Engineer: Which surface does this nanobody cover on its target, a carboxymuconolactone decarboxylase family protein from Micrococcaceae?

The target sequence is MSAGDHFYLDKADPGSWRALNGLARKVAAAAEDAGLSRALVELLNIRVSQLNGCAYCLDLHTGYAVEAGVSAQKLAVLPAWRETELFDDLERAALAIGESVALLPDEETRLAELAVARAELTDEQYSALQWTAVAINAFNRVSVLSRHRVRPRAAAPEGHPPGEPAAEEPAPDAPRTPSTVAGGTA

The starting nanobody is QVQLVESGGGLVQAGGSLRLSCAASGFLTIHTTMAWYRQAPGKEREWVAAINTYTGSTRYADSVKGRFTISRDNAKNTVYLQMNSLKPEDTAVYYCNVEDRYGDGGTEDYWGQGTQVTVSA

Predicted complex (target, then binder):
């Protein structure tokens, strides 16, 4: 892998990347408004990311799931969720929707599985879960095509919040001027 | 470009309350963390509180737990710090920080200009 040849799809078209992030914000708001927990949404995100083989998204969303209280046991058996009773009816509905959107099985299979899932959900929840699956699929593809990097975590672990200096990290000094740095590296 | 504008600082008596705001403009990915830091004269800047704007998860420095609350309004791209039961040792310039995570392994840090909070005995 050559550093000079690394193509980032998100950097190549910042406008499309901005629009995708805007979609994700709308989708996240709709899921919250529909009463879907962060833990539930992240199970769907992880399962779709497993199906698409997106290591970056797996790392990111597994972190969110742990933060939301999803057990290590659930995460470990998630690829085989149909074979266990660890997932309740709402979780199973979300996972079925995620897989259906990611895999798009034949119409008969898809309609049958979605009908079962929909029976567990309000229209708003059903819509939000389908949109969540659409959104994570798009992010998965951008990250896979860009070969987005999974950074190894240091042996220093838990409990260090974002923005809090570690023992060895330099604390930011007071800014001399207001921030003028553009968001994102394009 | 990303710009952060803090507001809400001022002079308040011990035991009082203030609410700080930090409005972000410009593009940030959905995976951002916003935080408050403070710096008292002659001291190093210290972290106060953080919120993951996507998940809503919050964390607090021990010195402010139970007294300060960080919250967000994603529609306005704004983060708040509600500071209650203020003490003279809370006197500092309070800075808003945004950390935006990118897939190339990098992060971008943005800082506001700071807002002065002075707590009188």

Analyst: It covers helices carrying W17, R25, R38 and Y64, plus loops around Y8 and R149. Every structure and binding outcome here is computed, not measured. Numbering runs sequentially along each chain, without an antibody scheme.

Engineer: Take the starting design as the template, our running best. I'm worried that Y54S in CDR2 with G103S in CDR3 might wreck binding. Should I be?

Analyst: Yes, binding is predicted to worsen. Binder Y54 packs against target R38 and Y64 and hydrogen-bonds to R38. Serine keeps Y64 and a backbone bond to R38, but packs less. Binder position 103 loses its backbone pairing with target R149. The pose shifts, and either replacement could be responsible.

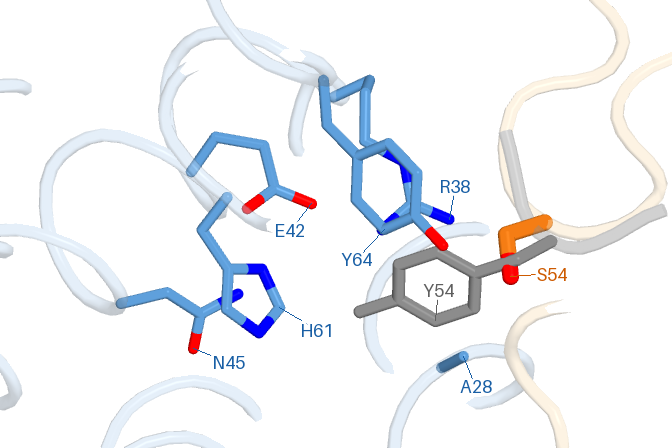
Y54S near target R38 and Y64, with the old side chain gray, the new one orange and target residues blue. Only one of the repeated predictions is pictured each time, with dashes for its possible hydrogen bonds; the description keeps to bonds found in a majority of the models.

Engineer: Weaker or stronger: the binder with S57T in CDR2 and G103D?

Analyst: Neither, by prediction, so the template stays. Binder S57 hydrogen-bonds to target E67, which threonine only grazes. D103 trades the R149 pairing for packing on target K11 and H148 and a salt bridge to K11. Gains and losses may cancel.

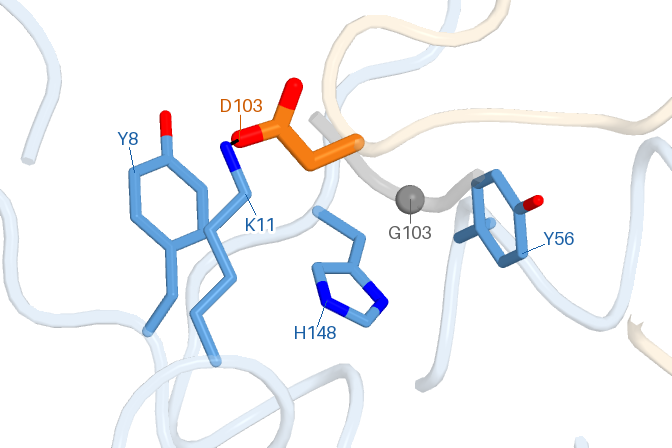
G103D with target Y8, K11 and H148.

Engineer: Any binding benefit from F27I in CDR1?

Analyst: None. It's a predicted liability. The binder's phenylalanine lies against target W17, R18 and N21, while isoleucine reaches only R18. A flat ring probably covers this helix better than a branched chain.

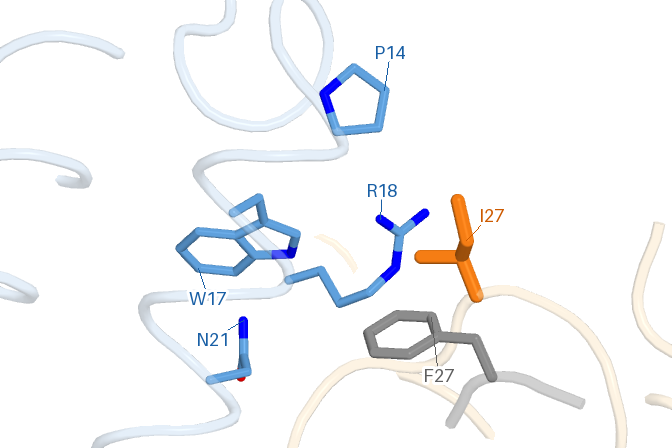
F27I beside target W17, R18 and N21.

Engineer: Should I worry about S57R with Y110S in CDR3?

Analyst: Yes, the pair is expected to weaken binding. Binder R57 turns the hydrogen bond with target E67 into a salt bridge, and position 110 loses only a glancing touch on target S179. The pose moves, but these contacts don't explain the decline.

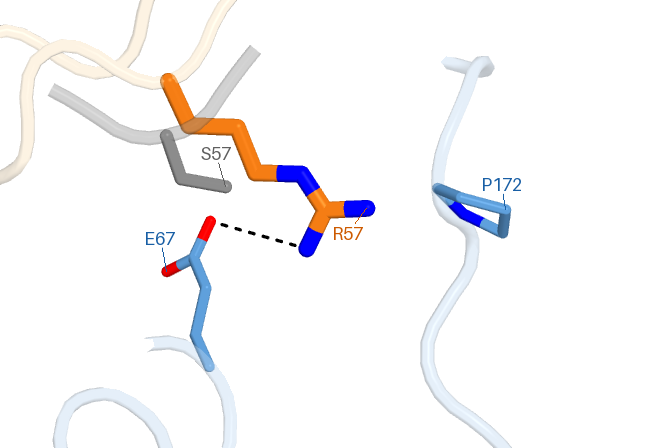
S57R with target E67 and P172.

Engineer: Is binding weaker or stronger with T29I in CDR1 and R101Y in CDR3?

Analyst: Far weaker, in the prediction. In the template, binder T29's backbone bonds to target R25, while binder R101 pairs with target D59 and packs on L60. Tyrosine cannot supply that positive charge, but this design has no reliable placement, so the cause stays uncertain.

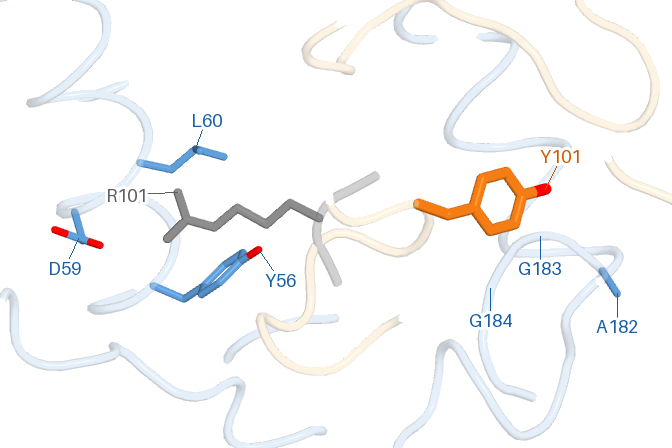
R101Y laid onto the earlier design's pose, near target Y56, D59 and L60.

Engineer: Does binding gain anything from Y102T in CDR3?

Analyst: Yes, a predicted benefit, and this design becomes the template. The binder's tyrosine hardly meets target Y56, whereas threonine makes a backbone hydrogen bond to it. The smaller side chain may let the loop settle into a better position.

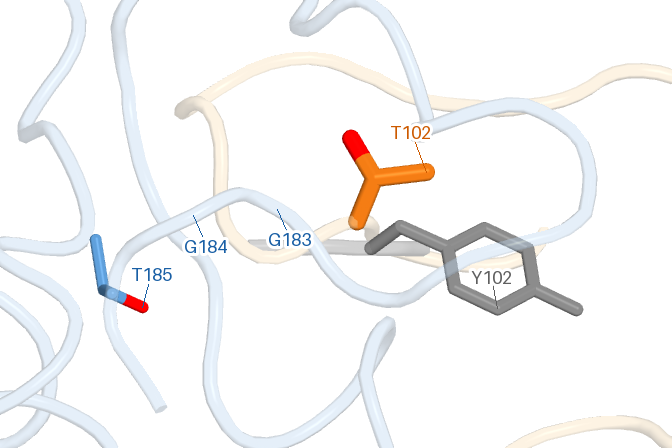
Y102T near target G183, G184 and T185.

Engineer: Could F27Y wreck binding?

Analyst: It is predicted to hurt. Tyrosine keeps target R18 but loses W17 and N21, just as isoleucine does. A ring alone is apparently not enough, and the added hydroxyl may fit this patch poorly.

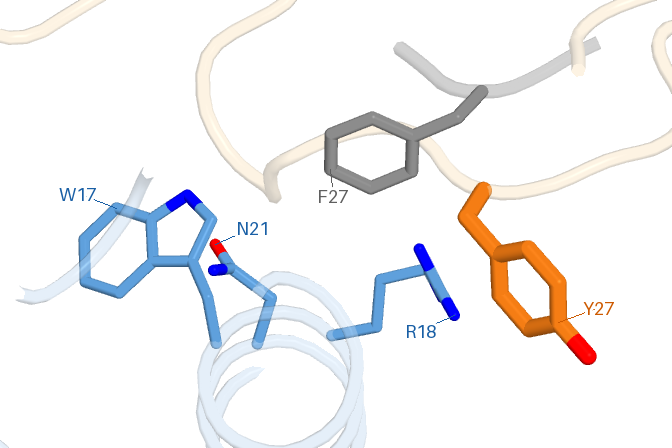
F27Y beside target W17, R18 and N21.

Engineer: Weaker or stronger with G103S and D104E, both in CDR3?

Analyst: Stronger, by prediction, so both join Y102T in the template. Binder S103 keeps the R149 pairing, packs on target Y8 and H148, and hydrogen-bonds to D10. Binder D104 packs only on Y8 in the outgoing template, while E104 adds a salt bridge to target K11 and a backbone bond to R151.

Glutamate's extra reach may help, but the credit belongs to the pair. Alongside Y54S, the same serine makes no stable contact, so context seems to matter.

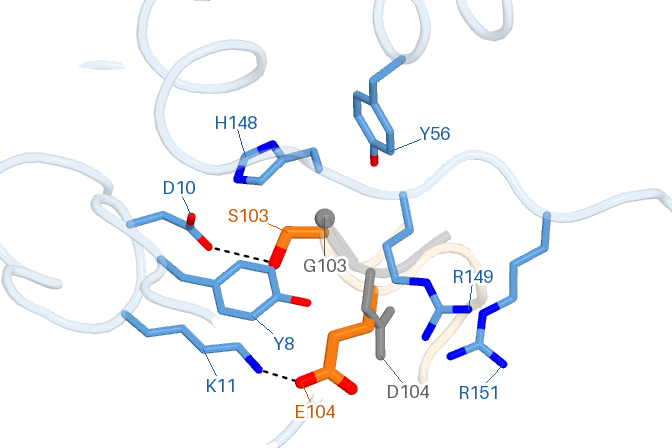
D104E and G103S among target Y8, D10, K11, H148, R149 and R151.

Engineer: Any benefit from F27L with E104D?

Analyst: None. Predicted binding falls sharply. Leucine loses the target's W17, R18 and N21, and neighboring binder L28 loses its backbone bond to target R25. The shorter acid at 104 gives up Y8 and K11 and forms a salt bridge with R151 instead. Both loops lose contacts, so I can't divide the blame.

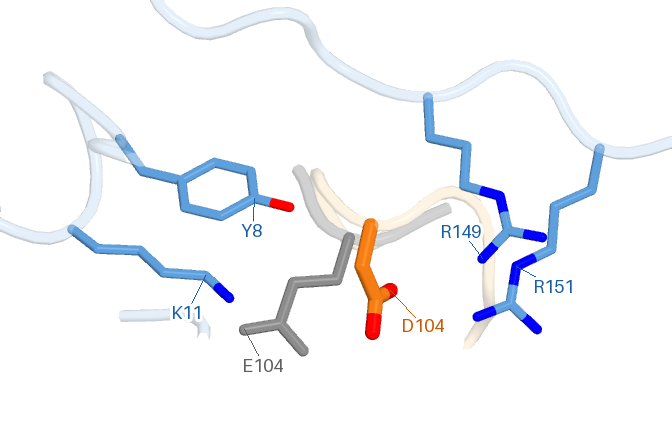
E104D with target Y8, K11 and R151.

Engineer: I'm uneasy about S103F. Should I be?

Analyst: Yes, modelled binding is worse. Phenylalanine extends the packing to target W17 and Y56 and keeps the R149 pairing, but loses serine's hydrogen bond to D10. Binder T102 and E104 also lose their backbone bonds to Y56 and R151. The bulk probably displaces the loop.

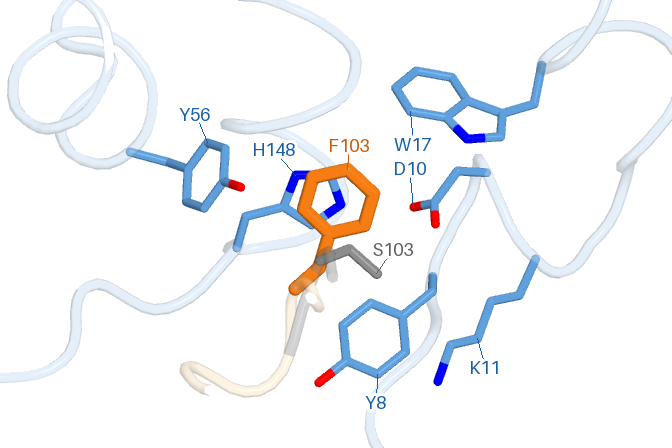
S103F among target Y8, D10, W17, Y56 and H148.

Engineer: Which way does binding go with G56D in CDR2?

Analyst: Weaker, as computed. The binder's glycine has no lasting contact, while aspartate brings a negative charge close to target E32. The template's salt bridge from framework R72 to E32 also disappears. Repulsion is a plausible cause.

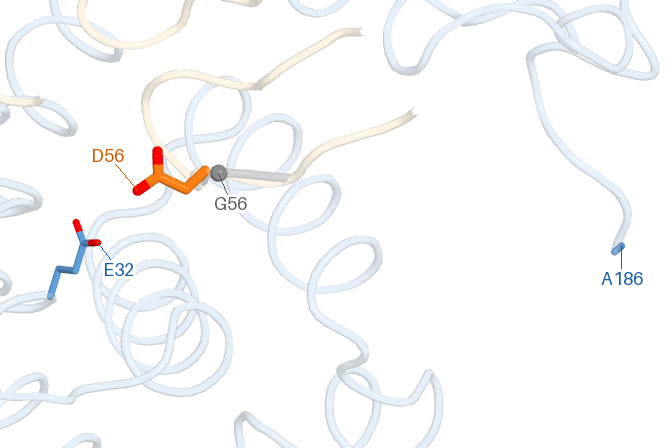
G56D near target E32.

Engineer: Is anything gained from F27L with S103G?

Analyst: No, the predicted loss is large. Leucine holds only target R18. Glycine keeps the R149 pairing but gives up Y8, D10 and H148, and binder E104 loses its bond to R151. Neither replacement is isolated, though the result fits both original side chains being useful.

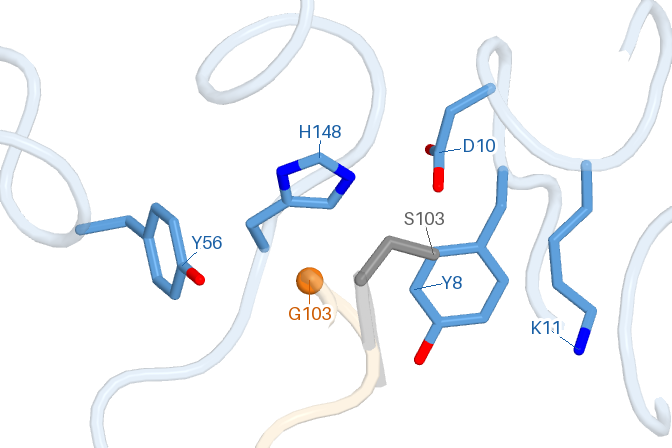
S103G with target Y8, D10 and H148.

Engineer: Might Y54I damage binding?

Analyst: No, it seems to leave predicted binding alone, and the template stays. Here binder Y54 packs on target A28, R38, H61 and Y64 and hydrogen-bonds to R38. Isoleucine keeps only the R38 and Y64 packing, and the R72 salt bridge goes. New contacts from binder N52 and T55 to target E67 may compensate.

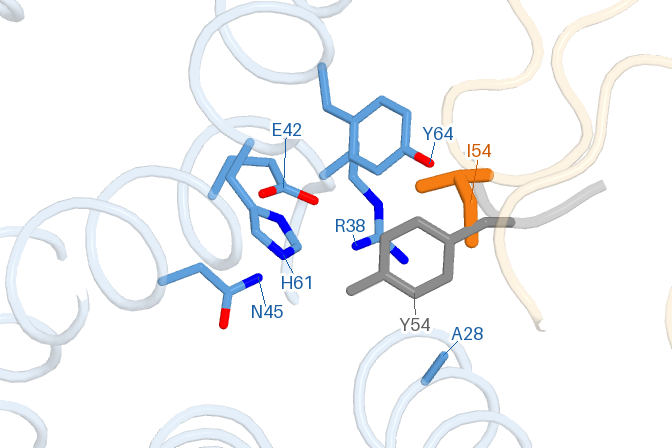
Y54I among target A28, R38, H61 and Y64.

Engineer: Weaker or stronger with Y54W and R101F?

Analyst: Weaker, the prediction says. Tryptophan packs on target A24, A28, R38 and Y64 and hydrogen-bonds to E42 instead of R38. F101 escapes arginine's like-charge neighbor, target R153, but loses the D59 salt bridge and finds no stable partner. That loss may matter, though tryptophan could contribute too.

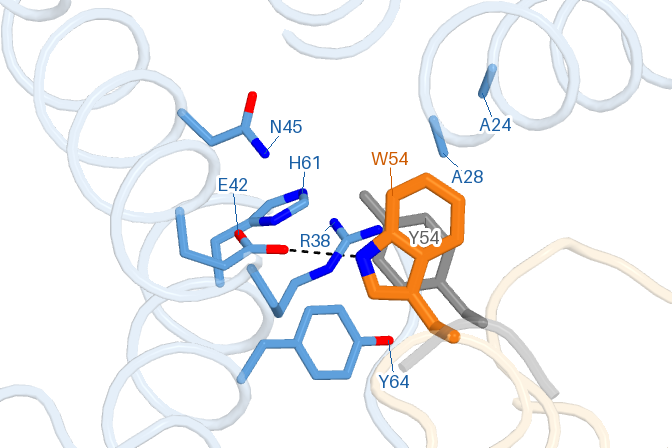
Y54W among target A24, A28, R38, E42 and Y64.

Engineer: Any binding benefit from Y54P?

Analyst: None, it's expected to cost binding. Proline keeps target Y64 and the backbone bond to R38 but, like serine, stops packing on R38. Isoleucine retains that packing and is tolerated, which suggests it matters more than tyrosine's hydroxyl.

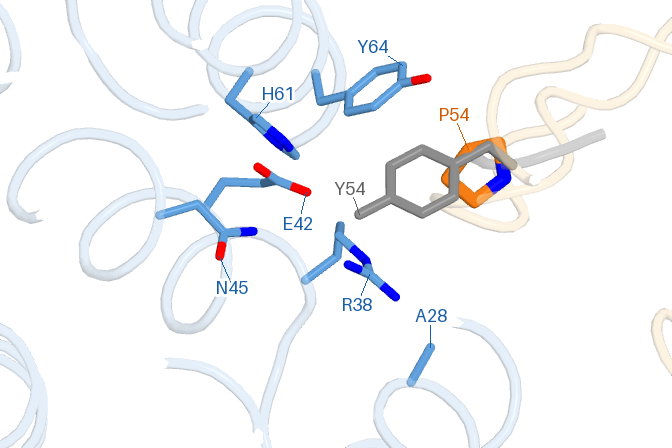
Y54P near target R38 and Y64.

Engineer: Which design comes out best overall?

Analyst: The template with Y102T, G103S and D104E. Its predicted binding is far better than the start's, with moderate confidence in the interface.

Its sequence is QVQLVESGGGLVQAGGSLRLSCAASGFLTIHTTMAWYRQAPGKEREWVAAINTYTGSTRYADSVKGRFTISRDNAKNTVYLQMNSLKPEDTAVYYCNVEDRTSEGGTEDYWGQGTQVTVSA

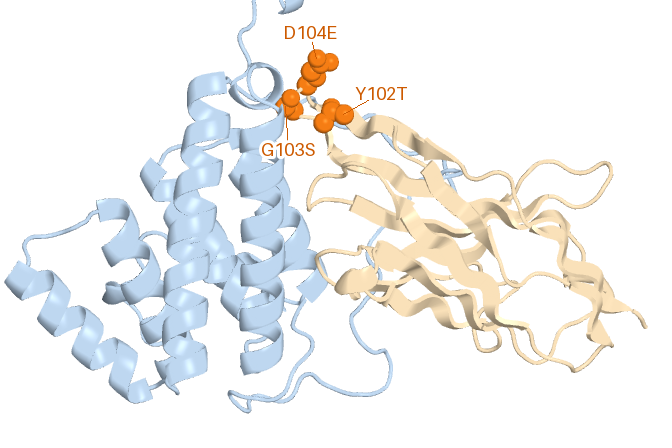
The final complex, with the target pale blue, the binder pale orange and side chains that differ from the start as orange spheres.

Engineer: So what does this target want from a binder?

Analyst: In CDR1, the predictions favor phenylalanine at 27 against target W17, R18 and N21, with the following backbone bonded to R25. In CDR2, they favor tyrosine or isoleucine at 54, packing on target R38 and Y64. In CDR3, they favor arginine at 101 facing target D59, small polar threonine and serine at 102 and 103, and glutamate at 104 reaching target K11, although 101 and 104 change only in paired designs.

They disfavor even close substitutes for binder F27, proline at 54, an acid at 56 beside target E32, and a bulky ring at 103, where extra packing comes at the cost of the loop's hydrogen bonds.